Biochemist: The target is the endoribonuclease YbeY from unclassified Deltaproteobacteria: MVSTRSSCSTKRKPLTEDVGLDLIVETELPFEERTLEVRTAWILEQLDCLGRGLTLVLVDDENIRDLNQQWRAVDEATDVLSFPLQEGFGVEFSGGMLGDIMISVETATRLVSSGDHTTRVARELGREGMATWSLLDEITFLFIHGLLHLLGYDHAEEVEEVEMRTKEAELMNGFLQHVALEP

The starting minibinder is: MSKAEKLMEDFYVYFKENPGVSMKEQKERFKEKIADFADDLDDEEKIYLFLRVLVLRKRLLSQ

Structure prediction before any mutation:
Amino acid sequence: MVSTRSSCSTKRKPLTEDVGLDLIVETELPFEERTLEVRTAWILEQLDCLGRGLTLVLVDDENIRDLNQQWRAVDEATDVLSFPLQEGFGVEFSGGMLGDIMISVETATRLVSSGDHTTRVARELGREGMATWSLLDEITFLFIHGLLHLLGYDHAEEVEEVEMRTKEAELMNGFLQHVALEP
Amino acid sequence: MSKAEKLMEDFYVYFKENPGVSMKEQKERFKEKIADFADDLDDEEKIYLFLRVLVLRKRLLSQ
């Protein structure tokens, strides 16, 4: 196996070690939680974030819409919300963690069924003509987006947007290549 | 003890006594319990604290 991480000259601990992810599922899933846990662990490893602490919450539209209506007006990417580590109030319960990511599985499911979305994602990844993009692929991509926000990427300005989208594509393409090489 | 600490202690007891509570019920209790200091919190702080409640429940049910 070829390792591309510059910080590792020897084998690391098995990926089955504690990854520091709390996965909270508050909606029905058409896949096993373990499958998503493996995907998120791979992404966290590529970013040297294993063990740092992170929460991923999978919800339905009703739950995420209620939060949007009640506590913030957000028109961007309502299918994923990222909540960075808060300084100040309540910080004693952070424990040094990266933060929280919330994804609406219902919204992701509808988007995957749309021809426009799959085509747009394929263009973003440089994989035009891509034959498949599963719900798990969509949730993985949304997780990458949310995680990059927690790590300080932003898209408020054009330069930042390009950097973030480039990193998203690198990570997602790396993952897709990784699973294509497994027997 | 801070208001956040008191909130988390309330939810600790609540979850021990009500292991089958729904997310809707958790949200309603959360809104009730922060009412005394909600004006001191912005929207992100409220969501952050609520997520800490969800994590608490997850960790309690995993024991």

Structural biologist: Every structure and binding change here is a computed prediction, unconfirmed by measurement.

Biochemist: Binder R59 forms a salt bridge with target D22. Predict the consequence of R59->V for engagement.

Structural biologist: Weaker engagement is predicted. The mutant cannot be placed reliably on the target, plausibly because valine cannot pair with the aspartate's charge.

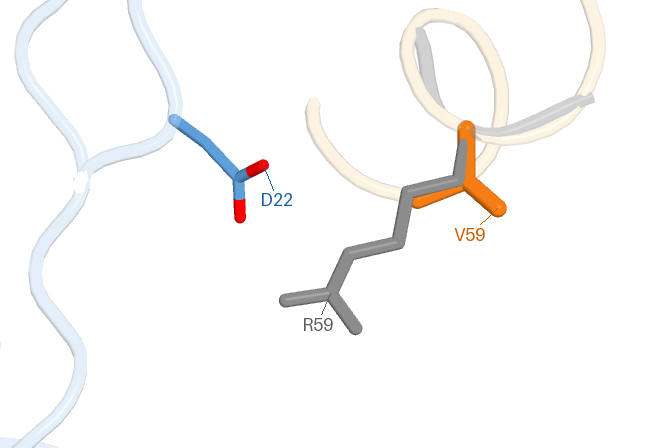
R59->V overlaid on the parent's pose near target D22, with the old side chain gray, the new orange and target residues blue. The close-ups each come from a single predicted structure, whose polar contacts are dashed; only those that persist from model to model count as bonds in the text.

Biochemist: Binder F37 has no lasting contact, while K58 hydrogen-bonds to target L23's backbone and rests against I24. Is F37->Q with K58->P harmful or helpful?

Structural biologist: Harmful, by prediction. No convincing pose emerges. Proline may disrupt helix 3, though neither mutation is tested alone.

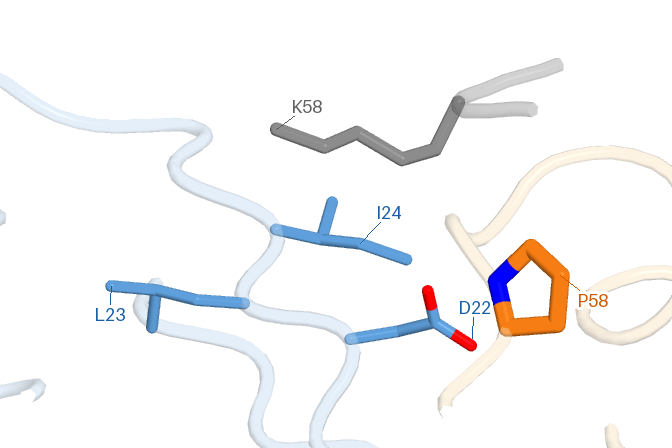
K58->P overlaid on the parent's pose near target D22, L23 and I24.

Biochemist: What would you expect from E17->K, at an unengaged position in the binder's helix 1?

Structural biologist: Expect roughly unchanged binding. Lysine finds no partner either, which may be why the charge reversal is tolerated.

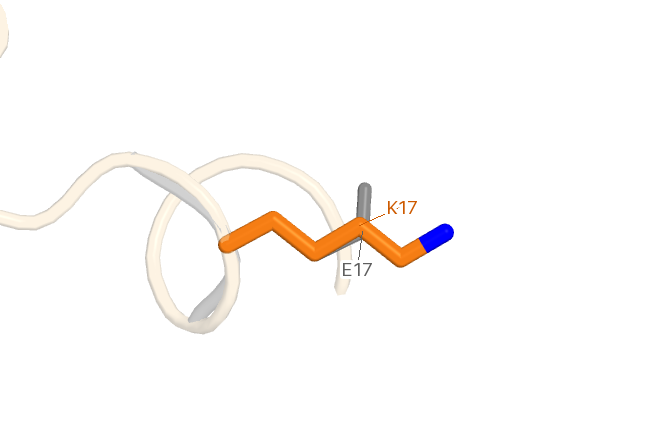
E17->K, with the parent overlaid on the mutant's pose and no target residue nearby.

Biochemist: Binder Y48 lies against target Q86, and binder S62 has no regular partner. Do Y48->H and S62->N give better affinity than the parent's?

Structural biologist: Yes, better predicted affinity, so this becomes the parent. H48 hydrogen-bonds to target S94 while N62 stays unengaged, and binder K27 loses its bond to target N63. The new hydrogen bond may help, but the mutations' effects cannot be separated.

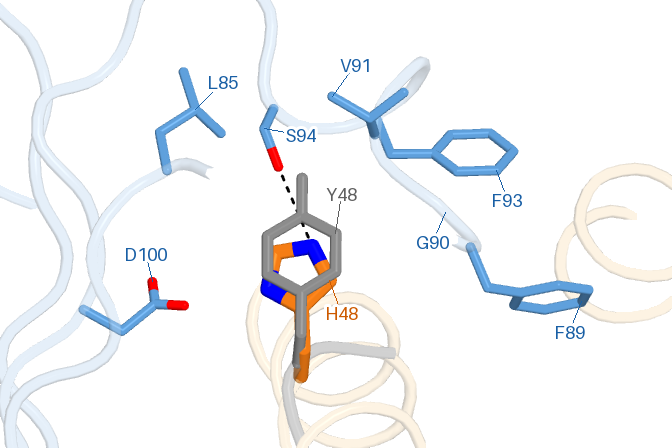
Y48->H among target F89, F93, S94 and D100.

Biochemist: Binder E5 and R52 both touch target F93. E5 sits near the target's like-charged E92, and R52 pairs with its D100. Can you tell me whether E5->L with R52->G improves or worsens binding?

Structural biologist: It worsens predicted binding, leaving the pose uncertain. Glycine removes the salt bridge and may loosen helix 3, perhaps outweighing any relief of repulsion.

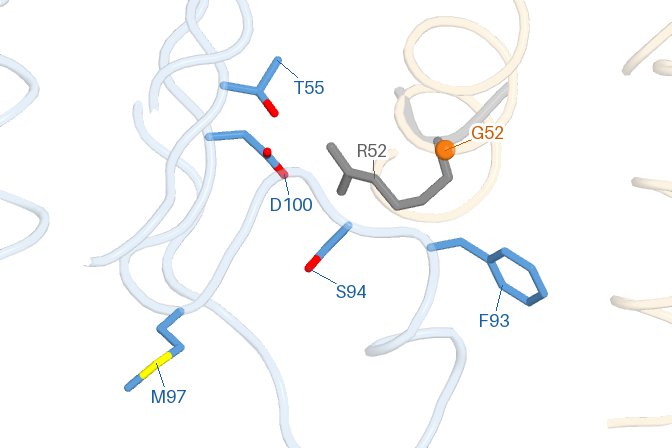
R52->G near target T55, F93, M97 and D100.

Biochemist: Binder K31, in helix 2, makes no consistent contact in this parent. What do you predict for K31->I?

Structural biologist: Much stronger engagement is predicted, and this mutant is carried forward. I31 settles against target Q70 and W71. A compact hydrophobic side chain probably covers the tryptophan ring better than a flexible, charged one.

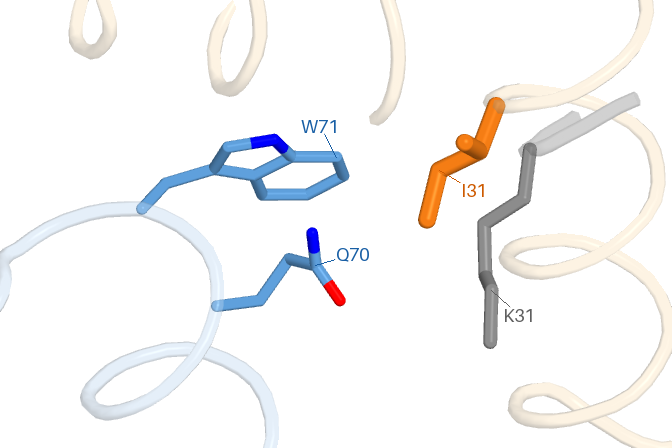
K31->I beside target Q70 and W71.

Biochemist: Binder D43 and K46 lean on target W71 from helix 3. Are D43->I and K46->S together harmful or helpful?

Structural biologist: Harmful, in the model. I43 keeps the contact, but S46 only grazes the ring, and binder I47 leaves target L67. Serine may be too short to replace lysine's hydrocarbon stem, though either mutation could be responsible.

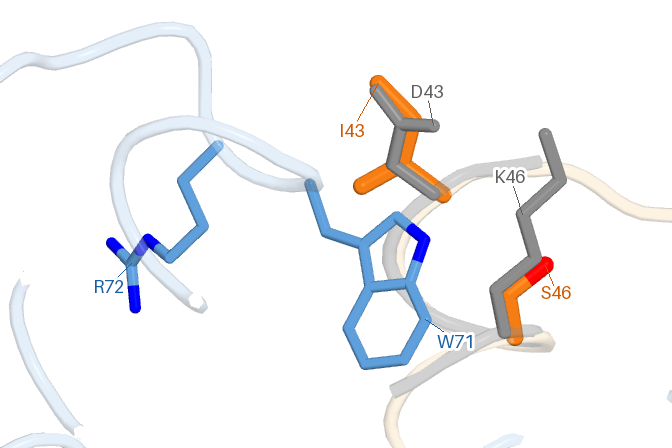
D43->I and K46->S beside target W71 and R72.

Biochemist: In the binder's loops, S2 brushes target E92 and F37 now rests on target F89. What would you expect from S2->N with F37->I?

Structural biologist: Expect much weaker binding. N2 still brushes E92, but I37 and binder A4 both lose F89, and binder K27 loses target Q70 and W71. Uncovering those aromatic rings is a plausible cause, although neither mutation is isolated.

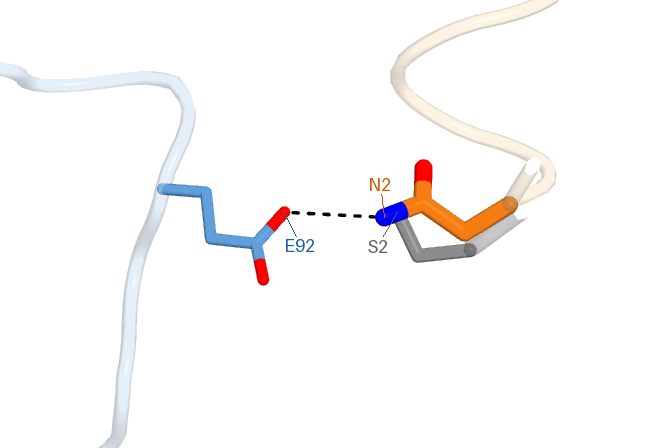
S2->N near target E92.

Biochemist: Binder K58 now pairs with target E33 besides holding L23 and I24, and binder R59 pairs with target D22. Do K58->R and R59->E give better affinity?

Structural biologist: No, poorer predicted affinity. R58 keeps all three partners, whereas E59 puts a negative charge beside D22. Repulsion is the likeliest explanation, though packing also shifts around target L67 and thins at F89.

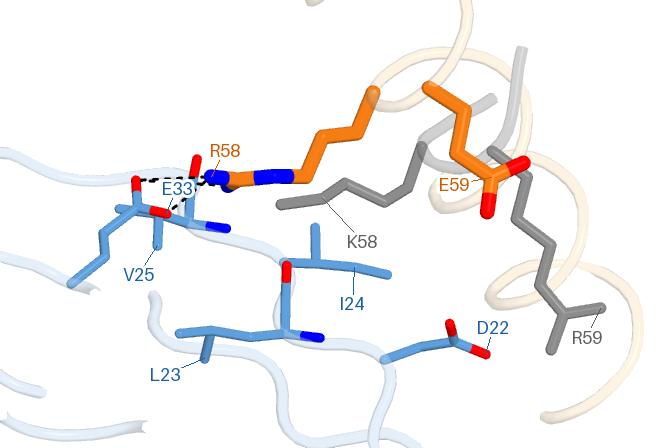
K58->R and R59->E near target D22, L23, I24 and E33.

Biochemist: Binder A4 touches target F89, and binder F30 lies on target W71. Does A4->I with F30->L improve or worsen binding?

Structural biologist: Neither; the prediction looks neutral. I4 reaches both target F89 and F93, while L30 hardly meets W71. A gain at one patch may offset a loss at the other.

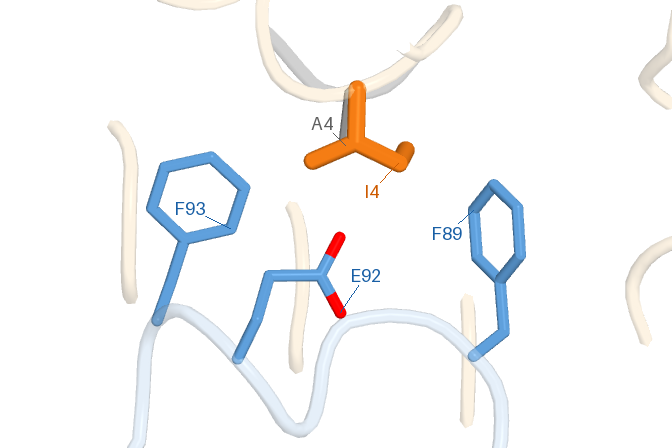
A4->I near target F89, E92 and F93.

Biochemist: Binder I47 nestles among target L67, W71, R72 and F83, and binder L51 meets target F83 and D100. Predict the consequence of I47->Y with L51->I.

Structural biologist: Little change in engagement is expected, so the parent stays. Y47 keeps those neighbors and hydrogen-bonds to target N68 and the L67 and N68 backbone, while I51 adds target T55 and M102. However, binder K27 and I31 lose W71, perhaps cancelling the gains.

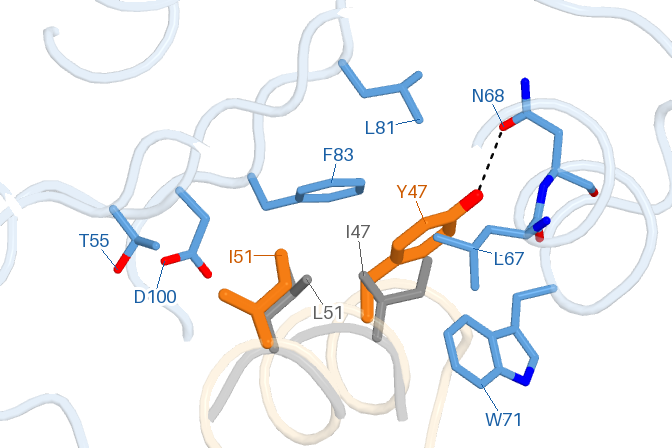
I47->Y and L51->I among target T55, L67, N68, W71, F83 and D100.

Biochemist: In helix 2, binder M23 contacts target E26, V59 and N63. Binder K27 pairs with target D66, hydrogen-bonds to Q70 and touches W71. Is M23->Y with K27->L harmful or helpful?

Structural biologist: Helpful, as computed, and this is the new parent. Y23 keeps methionine's neighbors and adds a hydrogen bond to N63's backbone, while L27 lies against D66 and W71. That bond and leucine's nonpolar surface may outweigh lysine's lost polar contacts, but the credit belongs to the pair.

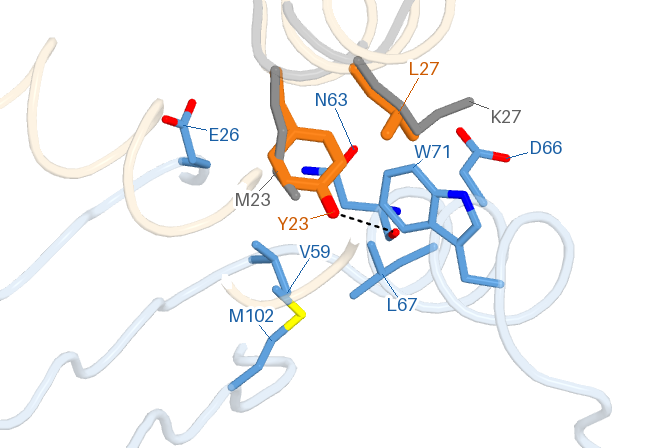
M23->Y and K27->L near target E26, V59, N63, D66 and W71.

Biochemist: Binder E32 has no lasting target partner, and binder D43 touches target W71. What would you expect from E32->K with D43->N?

Structural biologist: Expect far weaker binding. K32 stays unengaged, and N43 adds a hydrogen bond to W71's backbone. Elsewhere, binder A4 loses target F93, and binder K58 its salt bridge to target E33. The contacts at the mutated positions don't explain the drop.

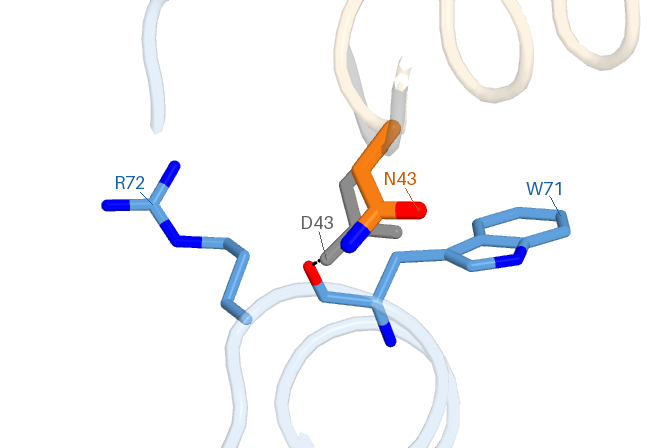
D43->N beside target W71 and R72.

Biochemist: Binder L41, in a loop, sits against target F89. Does L41->E give better affinity than the parent has?

Structural biologist: No, much poorer predicted affinity, with no dependable pose. A carboxylate is costly to strip of water and probably makes a poor neighbor for the phenyl ring.

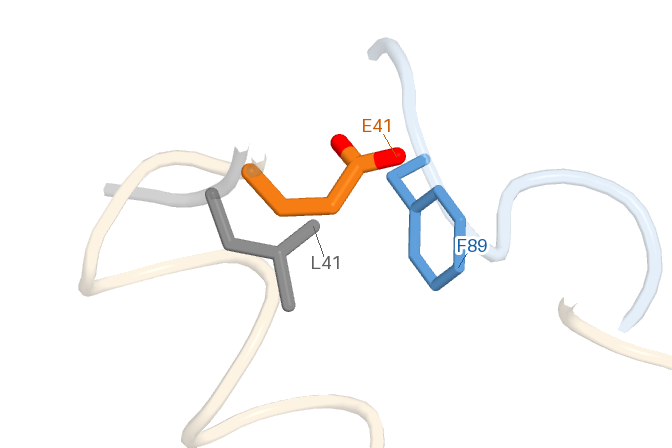
L41->E overlaid on the parent's pose near target F89.

Biochemist: Binder F30 contacts target W71, and binder K58 holds target L23, I24 and E33. Can you tell me whether F30->Y with K58->L improves or worsens binding?

Structural biologist: It greatly worsens modelled binding, and the mutant's placement is unclear. Leucine cannot supply lysine's hydrogen bond or salt bridge, and tyrosine's hydroxyl may also fit badly.

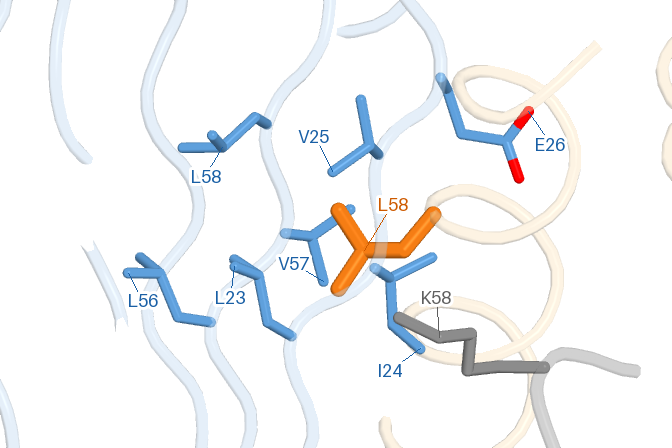
K58->L overlaid on the parent's pose near target L23, I24, V25 and E26.

Biochemist: Binder L51 still meets target F83 and D100. What is the consequence of L51->F?

Structural biologist: Predicted engagement is about the same. The ring keeps both contacts and also reaches target L67 and M102. There seems to be room for a larger hydrophobic side chain, without clear benefit.

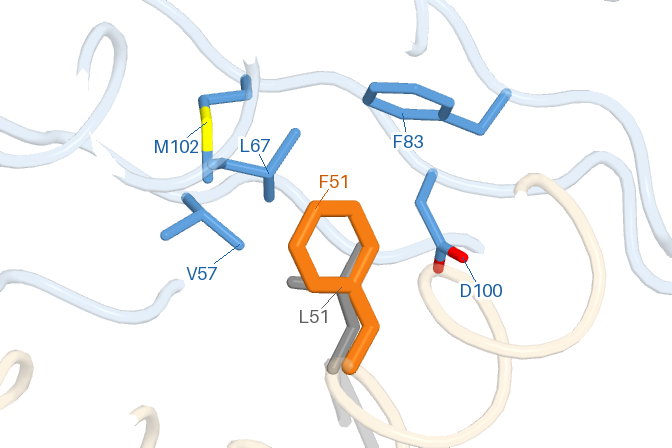
L51->F among target V57, L67, F83, D100 and M102.

Biochemist: Binder K6 is unengaged in helix 1, and binder D43 rests on target W71. Is K6->E with D43->N harmful or helpful?

Structural biologist: Neither; roughly neutral by prediction. E6 finds no partner, and N43 again bonds to W71's backbone. This casts suspicion on E32->K for the earlier drop, though D43->N never appears alone.

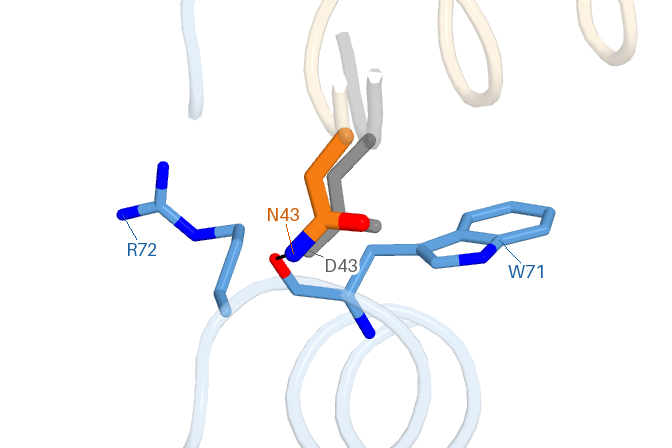
D43->N next to target W71 and R72.

Biochemist: Which design comes out best overall?

Structural biologist: The one carrying M23->Y, K27->L, K31->I, Y48->H and S62->N, which has a confidently modelled interface and is predicted to bind far better than the start: MSKAEKLMEDFYVYFKENPGVSYKEQLERFIEKIADFADDLDDEEKIHLFLRVLVLRKRLLNQ

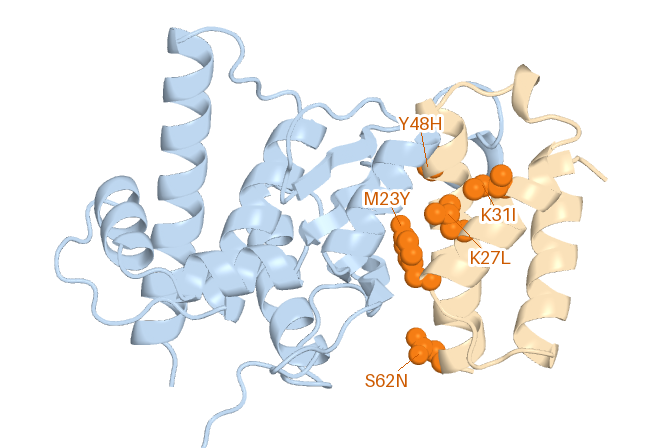
The final complex, with the target pale blue, the binder pale orange and the changed side chains as orange spheres.

Biochemist: What does this target want from a binder?

Structural biologist: The predictions favor nonpolar cover for two aromatic patches. Target W71 is surrounded by binder L27, F30, I31, I47, F50 and K46, with I31 the only improvement traced to a single mutation. Target F89 and F93 are covered by binder A4, M8, F37, L41 and L49.

They also favor positive side chains along helix 3, where binder R52, K58 and R59 pair with target D100, E33 and D22. Hydrogen-bonding rings appear to suit binder positions 23 and 48, with H48 ending up bonded to target D100, though each arrives with a second mutation. Positions 47 and 51 tolerate other bulky, largely hydrophobic residues.

The predictions argue against acids at binder positions 41 and 59 and, less certainly, against glycine or proline in helix 3, smaller side chains at 37 and 46, and lysine at 32.